The chemical problem at this site on large ribosomal subunit protein bL9, from unclassified Elusimicrobiota, was one of mixed character: aromatic and aliphatic side chains lay among amides, acids and bases. A binder had to cover the nonpolar surface while leaving the neighboring polar groups with either partners or water. The starting design was a 75-residue minibinder that faced the site with two helices. All structures described here, and every gain, loss or absence of change, were estimated by computation rather than measured.

Target sequence, possibly a single domain of the protein: MKVILRSTIDNLGRPGDIKEVAAGYARNFLLPRKLAESATPSAVKYWEKGREKRAALVSSEIKAAKDLAEKLSGVNLTFSMPASEEGKLFGSVGKTDVLKSLKAAGYDITKNSVRLETAIKTTGEHEVELRLQPEVSVKVKVTVSARE

Starting binder sequence: STEAEEALIAEYEERFDEISAILMAEMERRFEEEGIEDPDERQELILEYAEKMYFVWQYLQKRLQEELRRIRGQQ

Predicted starting complex, target first:
């Protein structure tokens, strides 16, 4: 079944992309949630009108993301947290904590860009991936030290 | 044969539908258990599951194509 994407879905595509997907995936998930629409001739024609403009905007966003990634590549976020003698945190450092630290450092990062599936629960050095665009990722260092 | 190929295609479509339903139920359960009410946070989880379902479809399509080639090569 051909659909036109209305949202960016990582590893699938961007708004306006025409994709062949399973009928059940489209009918039960993509279409009801308005993540895509049926690739009717009129819908294809409508989305085609904006192709060059969207491509230019995507290219500009990727370039900006690459510039930001270069600035972030040397960043080390520091956290001081209560911990056991063995280095296990009594709390954790999660997405929101990383996001707040990045924003406090002056970086305009969205929560969804922070790729941290499991909160950090130990002291030491960690790496956190920031996915700024589907094609642009950067790892930042997160150093968690024990608080007295 | 064409009949064998159609049966295999239908089997994989059914497998995808079953797995998709499980993933959708898991997503809805996470909305409730994690207390996700903010529309932007809900949208982020929805997009995460859209990606998960796409990966399942790609995996099943690769498996289906391998089996179809096997059937066609035997004929």
């Amino acid at each position: 079944m051909k659909v036109i994407l209305r949202s960016t879905i990582d590893n699938l595509g961007r708004p306006g992309d025409i994709k062949e997907v399973a009928a059940g995936y489209a009918r039960n998930f993509l279409l009801p949630r308005k993540l895509a629409e049926s690739a009717t001739p009129s819908a294809v024609k409508y989305w085609e009108k904006g192709r060059e403009k969207r491509a230019a905007l995507v290219s500009s966003e990727i370039k900006a993301a690459k510039d930001l990634a270069e600035k972030l590549s040397g960043v080390n976020l520091t956290f001081s947290m209560p911990a056991s003698e063995e280095g296990k945190l009594f709390g954790s450092v999660g997405k929101t904590d990383v996001l707040k630290s990045l924003k406090a450092a002056g970086y305009d990062i969205t929560k969804n860009s922070v790729r941290l599936e499991t909160a950090i629960k130990t002291t030491g050095e960690h790496e956190v991936e920031l996915r700024l665009q589907p094609e642009v990722s950067v790892k930042v260092k997160v150093t968690v030290s024990a608080r007295e | 044969s064409t009949e064998a190929e159609e049966a295999l295609i239908a089997e994989y479509e059914e497998r995808f539908d079953e797995i998709s339903a499980i993933l959708m139920a898991e997503m809805e359960r996470r909305f409730e258990e994690e207390g996700i009410e903010d529309p932007d946070e809900r949208q982020e989880l929805i997009l995460e599951y859209a990606e998960k379902m796409y990966f399942v479809w790609q995996y099943l399509q690769k498996r289906l194509q391998e089996e179809l080639r096997r059937i066609r090569g035997q004929q």

In the starting model, the binder's first helix laid F16 against target A22 and Y25 and brought M24 and M27 to target F29, while its E28 formed a salt bridge with target R33. From the second helix, I46, A50 and M53 also gathered around target F29, and E51, Y54 and F55 met the target loop containing N11. Binder W57 rested on the target stretch from E20 to A22. Substitutions below always refer to the binder, and each mutant was built from, and compared with, the current lead, initially the starting design.

With E28Q/I46W/Y54I, the modelled interface deteriorated. The mutant had no reliable docking position, so only its former contacts could be examined. Glutamine removed the charge that binder E28 had paired with target R33, and tryptophan put a large ring where I46 had fitted against target F29 and L35. Isoleucine replaced a tyrosine that had touched target N11, L12 and Y25. Any of these changes could have been responsible.

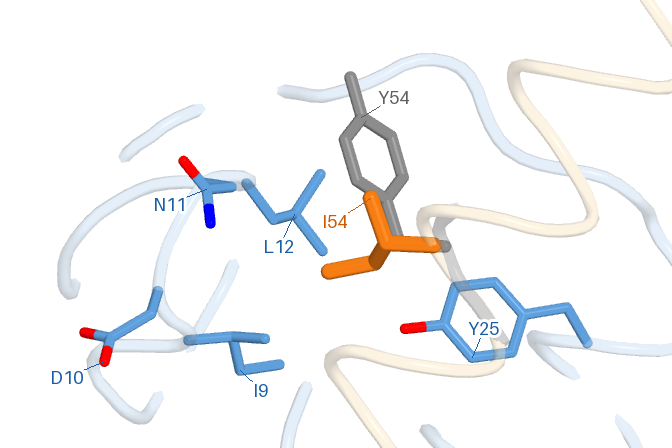
Y54I is shown near target N11, L12 and Y25, with the mutant laid onto the earlier design's pose, the old side chain in gray, the new one in orange and target residues in blue. Throughout, dashed lines are the polar contacts of just the one model drawn; the text counts only contacts that most of the models share.

Y59A improved the modelled interface and became the current lead. Neither tyrosine nor alanine at this second-helix position made lasting contact with the target, so the contacts did not explain the gain. Alanine favors helices, and an indirect effect on the binder's own structure was one possibility.

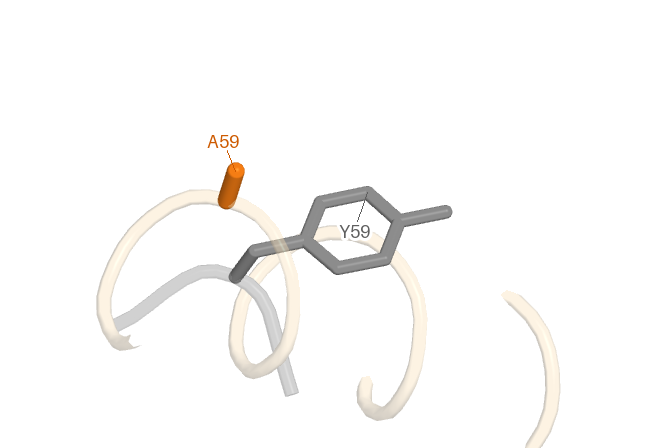
Y59A is shown, with no target residue near enough to be drawn.

R63E left the modelled interface essentially unchanged. The position lay farther along the second helix and stayed clear of the target with either residue, which probably explained why even a charge reversal mattered so little. The substitution was not kept.

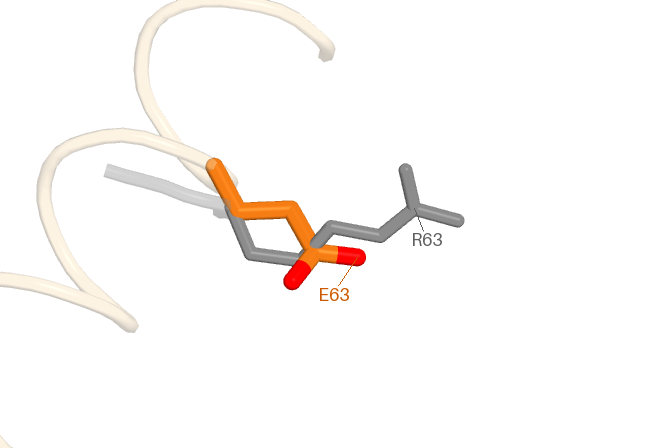
R63E is shown, with no target residue within drawing range.

L47F caused the modelled interface to deteriorate. Binder L47 had rested against target L35, and phenylalanine kept that contact while also reaching target S7. The wider footprint thus brought no benefit. A rigid aromatic ring may have fitted this spot less comfortably than leucine, although the contacts alone did not reveal the cause.

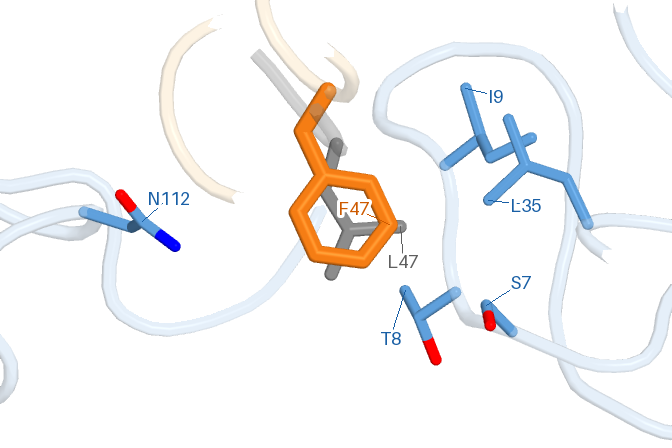
L47F is shown with target S7, T8, I9, L35 and N112.

After E48Q, the modelled interface remained about the same. The glutamate, on the second helix, had no persistent partner, and the similarly sized but neutral glutamine only grazed target N112. The charge seemed to contribute little, and the current lead was retained.

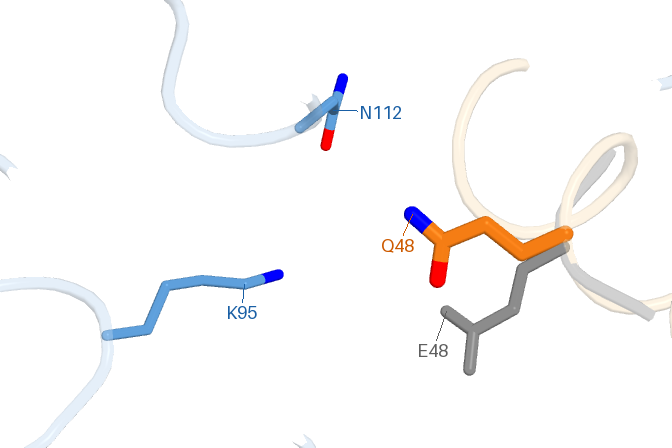
E48Q is shown with target K95 and N112.

E6Q likewise made no appreciable difference to the modelled interface. This position, early in the first helix, did not engage the target as either the acid or the amide. The substitution was not adopted from this mutant.

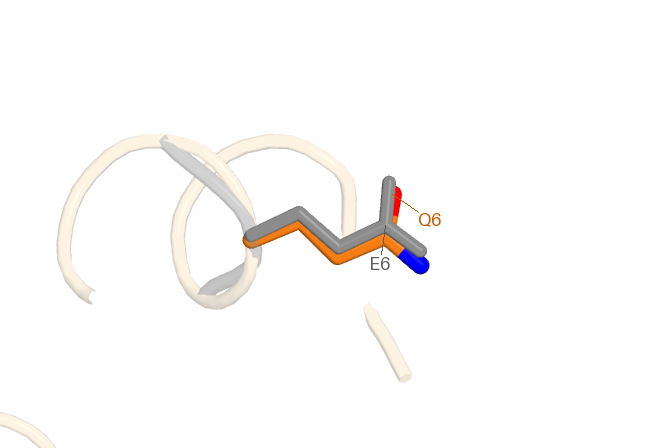
E6Q is shown with the old binder laid onto the new pose and no target residue close enough to appear.

For F16P/E44Q/L47K/Y54R, the modelled interface deteriorated sharply. No dependable complex was predicted. Proline removed the ring that had covered target A22 and Y25, and it could also have distorted the first helix, since it lacks a backbone amide hydrogen. Lysine and arginine introduced charges where binder L47 and Y54 had met largely nonpolar surface, including target L35, L12 and Y25. E44Q, beside target N112, was chemically milder, but the individual effects could not be separated.

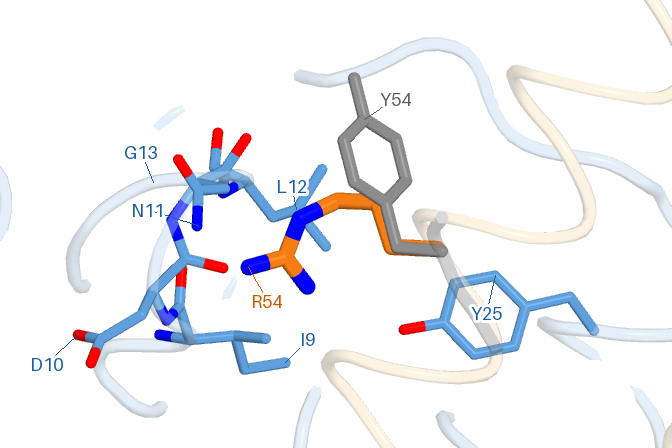
Y54R is shown near target N11, L12 and Y25, with the mutant laid onto the earlier design's pose.

A50V alone produced a large deterioration in the modelled interface. Binder A50 had nestled against target I9 and F29, with its backbone hydrogen-bonded to target Y25, whereas the valine mutant could not be placed with confidence. Valine is only two methyl groups larger, but it branches right beside the backbone. The likely inference was that the second helix approached the target too closely here to accommodate that bulk.

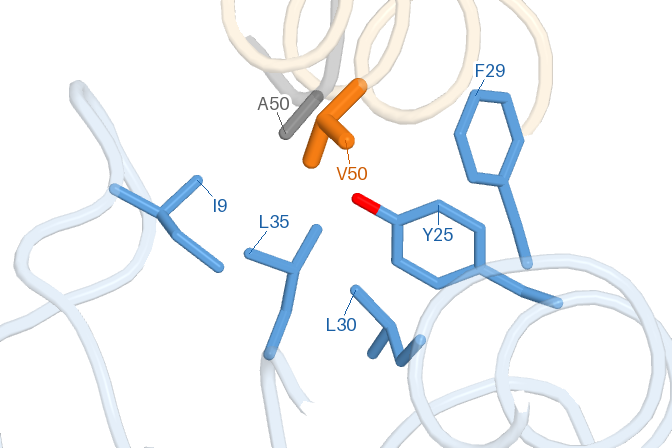
A50V is shown among target I9, Y25, F29, L30 and L35.

The modelled interface also deteriorated severely with F16M/E48D/E51N/Y54E. The mutant's position on the target was uncertain. In the current lead, binder E51 had hydrogen-bonded to target N11 and formed salt bridges with target R115 and R131, despite lying close to the like charge of target D10. Asparagine gave up that ionic pairing, while Y54E put an acid where a ring had met target L12 and Y25. F16M removed another ring from beside target Y25, and E48D shortened a side chain with no regular partner. No single cause could be assigned.

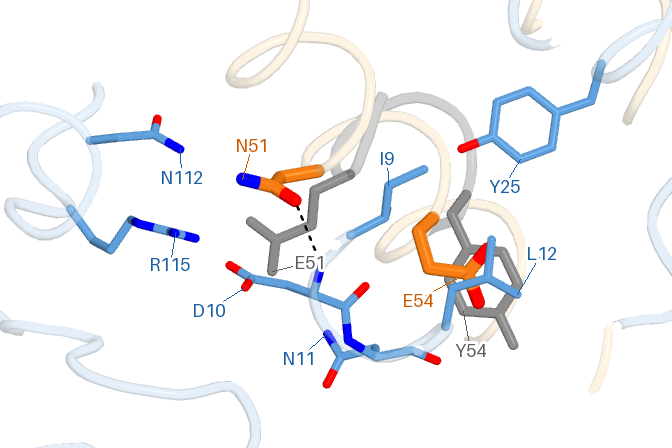
E51N and Y54E are shown with target residues including D10, N11, L12, Y25 and R115.

D17Q/L47F/E48Y led to a deterioration of the modelled interface. Glutamine lost the faint contacts of binder D17 with target G24, R27 and N28, and tyrosine at 48 found no stable partner. Binder F47 now touched target S7, I9 and L35. Elsewhere, binder E51 settled against target N11 but lost its salt bridge to target R131, and binder Y54 parted from target N11. Because L47F had been unfavorable alone, it was a plausible contributor.

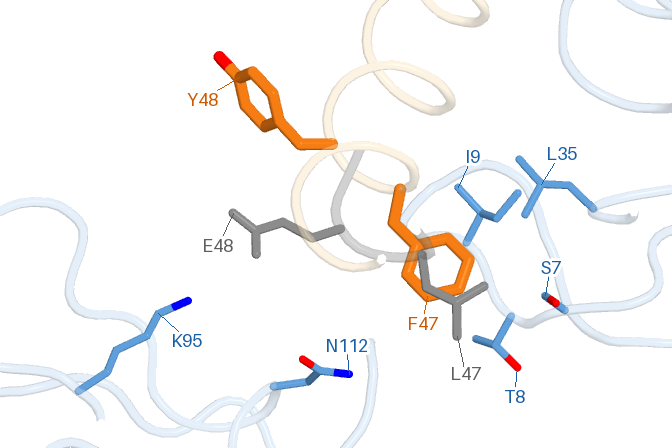
L47F and E48Y are shown with target residues including S7, I9, L35 and N112.

With E6Q/I22P/Q58R/Q61K, the modelled interface improved, and all four substitutions passed into the current lead. None of the original residues had held a steady contact, and among the replacements only K61 reached the target, brushing its E20. The clearest change lay elsewhere: binder E13 came to rest on target A22 and hydrogen-bonded to the backbone of target A23. Proline at binder position 22 might have altered the course of the first helix, or the added positive charge might have suited target E20, but neither idea was tested separately. E6Q had been neutral on its own.

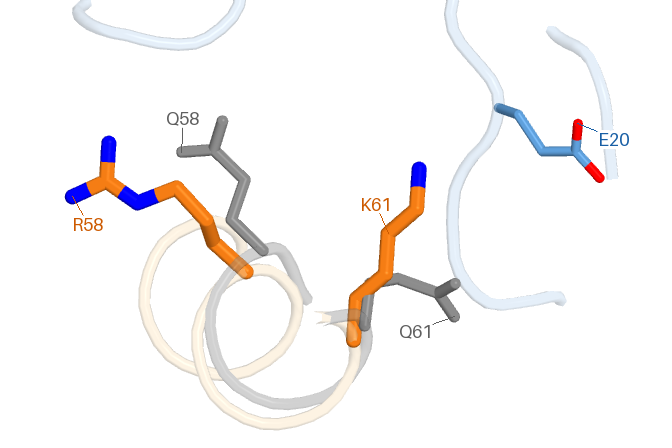
Q61K and Q58R are shown with target E20, the old binder having been laid onto the new pose.

The modelled interface deteriorated when W57L was introduced. The tryptophan had covered target V21 and A22, whereas the smaller leucine touched target A22 and Y25. Binder E13 and F16 both lost contact with target A22, and the hydrogen bond from E13 to the target A23 backbone disappeared. A salt bridge gained between binder E51 and target R115 did not compensate. The broad indole on the second helix therefore seemed to help seat the first helix as well.

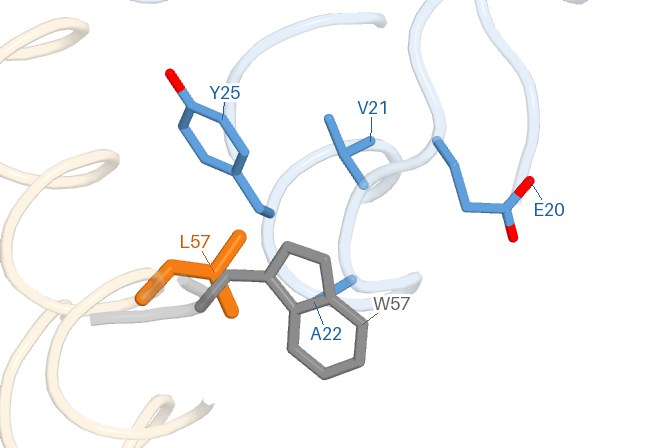
W57L is shown with target E20, V21, A22 and Y25.

E13Y/Y54M/W57I made the modelled interface deteriorate markedly. No trustworthy binding geometry emerged. Tyrosine replaced the glutamate that had bonded to the target A23 backbone, methionine replaced the ring beside target L12 and Y25, and isoleucine replaced the indole over target V21 and A22. The result agreed with the cost of shrinking binder position 57 seen in W57L, though the other substitutions may have added to it.

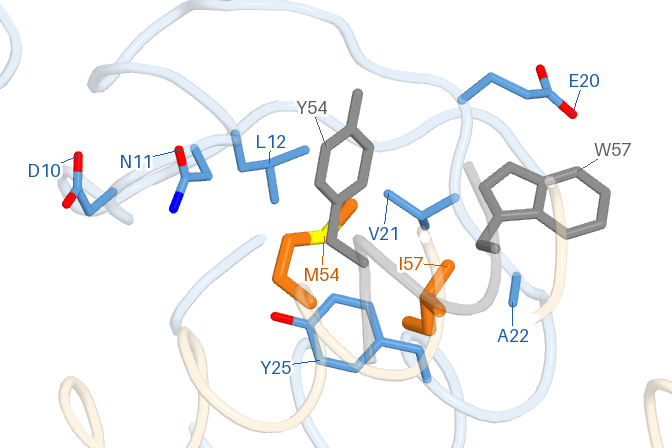
Y54M and W57I are shown with target residues including N11, L12, V21, A22 and Y25.

A steep deterioration of the modelled interface followed F16W/Q43N/E44R/I46V. The larger W16 kept target Y25 but touched target G24 in place of A22. The shorter V46 retained target F29 without reaching L35, and N43 lost a marginal contact with target S7 and L35. Binder R44 lay against target N112, as the glutamate had. In addition, binder E13 lost its hold on target A22 and A23, and binder M24 left target N28. Although binder E51 gained target R115 and binder W57 gained target E20, the overall pattern suggested a poorly seated first helix.

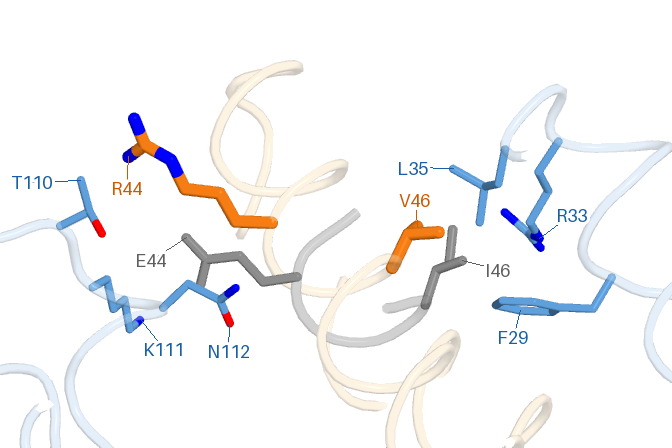
I46V and E44R are shown with target residues including F29, L35, K111 and N112.

In the E13D/E41N/L47T mutant, the modelled interface deteriorated substantially. Aspartate, one methylene shorter than glutamate, only skimmed target A22 and A23 and made no hydrogen bond to the backbone there. Asparagine abolished a salt bridge between binder E41 and target K111, and threonine at 47 gave up target L35 for a slight touch on target T8. Binder E51 again gained target R115. All three side chains had been shortened, so lost reach was a reasonable collective explanation.

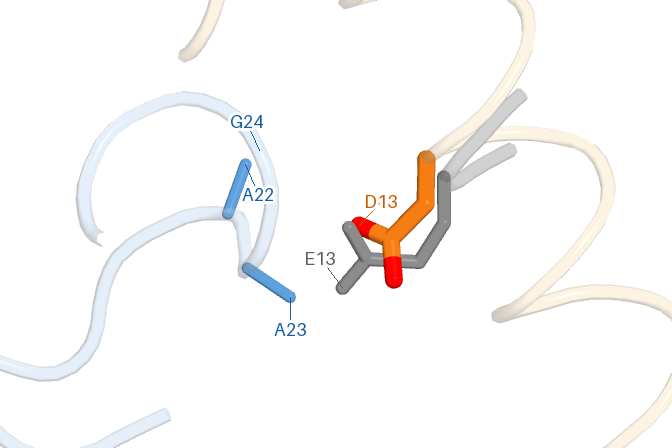
E13D is shown with target A22, A23 and G24.

F16K/M27S/A50F/K61M resulted in a major deterioration of the modelled interface. The mutant lacked a well-defined position on the target. Lysine put a charge where binder F16 had covered target A22 and Y25, serine removed most of the side chain that had met target F29, and methionine removed the charge near target E20. Phenylalanine occupied binder position 50, where even valine had been poorly tolerated. Crowding there was a strong candidate, although it was not isolated in this mutant.

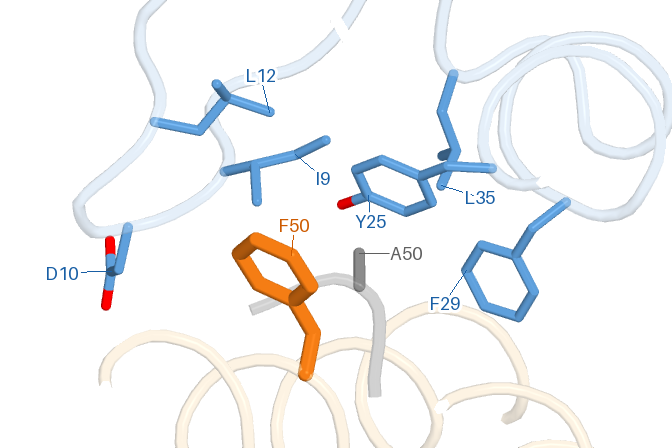
A50F is shown near target I9, Y25 and F29, with the mutant laid onto the earlier design's pose.

E14R/Y54A/F55L improved the modelled interface, and this mutant became the current lead. Binder A54 kept contact with target Y25 but relinquished N11 and L12, binder L55 met target N11 as the phenylalanine had, and position 14 remained away from the target. Binder W57 gained a hydrogen bond to the target E20 backbone, binder R58 gained one to target N11, and binder E51 paired with target R115. The contacts of binder E41 with target K111 and of binder L47 with target L35 were lost. Removing two aromatic rings may have let the second helix settle into better polar contacts. Earlier mutants with isoleucine, arginine, glutamate or methionine at 54 had all fared worse, but position 54 was never varied alone, so a preference for alanine remained tentative.

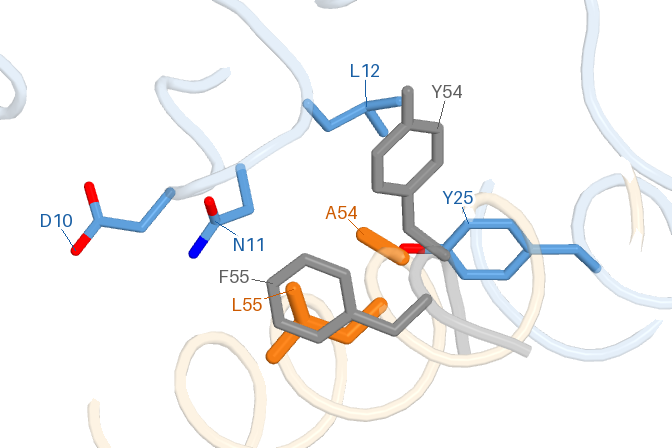
Y54A and F55L are shown with target D10, N11, L12 and Y25.

Upon F16L/M24R/E51S, the modelled interface deteriorated. Binder L16 made only glancing contact with target A22 and Y25, while R24 preserved the methionine's contacts with target N28 and F29. Serine at 51 escaped the like-charge proximity to target D10 and hydrogen-bonded to its backbone and to target N11, but it forfeited the salt bridges with target R115 and R131. Binder W57 also lost its bond to the target E20 backbone. Gains by binder E13, L47 and A54, at target G24, L35 and N11 respectively, were not enough. Thinner nonpolar coverage and lost ionic pairing were both plausible causes.

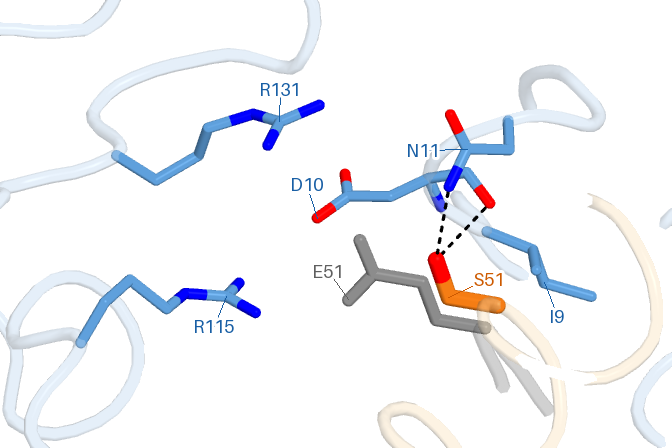
E51S is shown with target I9, D10, N11, R115 and R131.

The best design overall therefore carried E6Q/E14R/I22P/Y54A/F55L/Q58R/Y59A/Q61K. Its modelled interface was greatly improved over that of the starting design and was predicted with confidence.

Final binder sequence: STEAEQALIAEYERRFDEISAPLMAEMERRFEEEGIEDPDERQELILEYAEKMALVWRALKKRLQEELRRIRGQQ

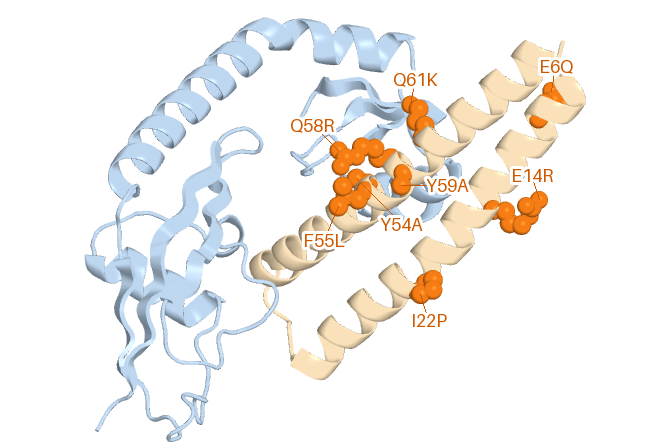
The whole final complex is shown with the target in pale blue, the binder in pale orange and the side chains that differ from the start as orange spheres.

Taken together, the predictions favored a binder that enclosed target Y25 and F29 with closely fitted nonpolar side chains: F16, M24, M27, I46 and M53 around a small A50. The most direct evidence supported alanine at binder position 50, tryptophan at 57 over target V21 and A22, and leucine over phenylalanine at 47. Support for phenylalanine at 16, and for the compact A54 and L55, came only from combined substitutions.

Around that core, the predictions favored polar side chains long enough to reach their partners: binder E13 to the target A23 backbone, E28 to target R33, E51 to target N11, R115 and R131, and R58 to target N11. They argued against added bulk at binder position 50, a smaller aliphatic residue at 57 and, less conclusively, charges on the nonpolar face or shorter side chains at 13 and 51. An added contact did not by itself signal a better design, whereas a change away from the interface, as at binder position 59, could still improve the prediction.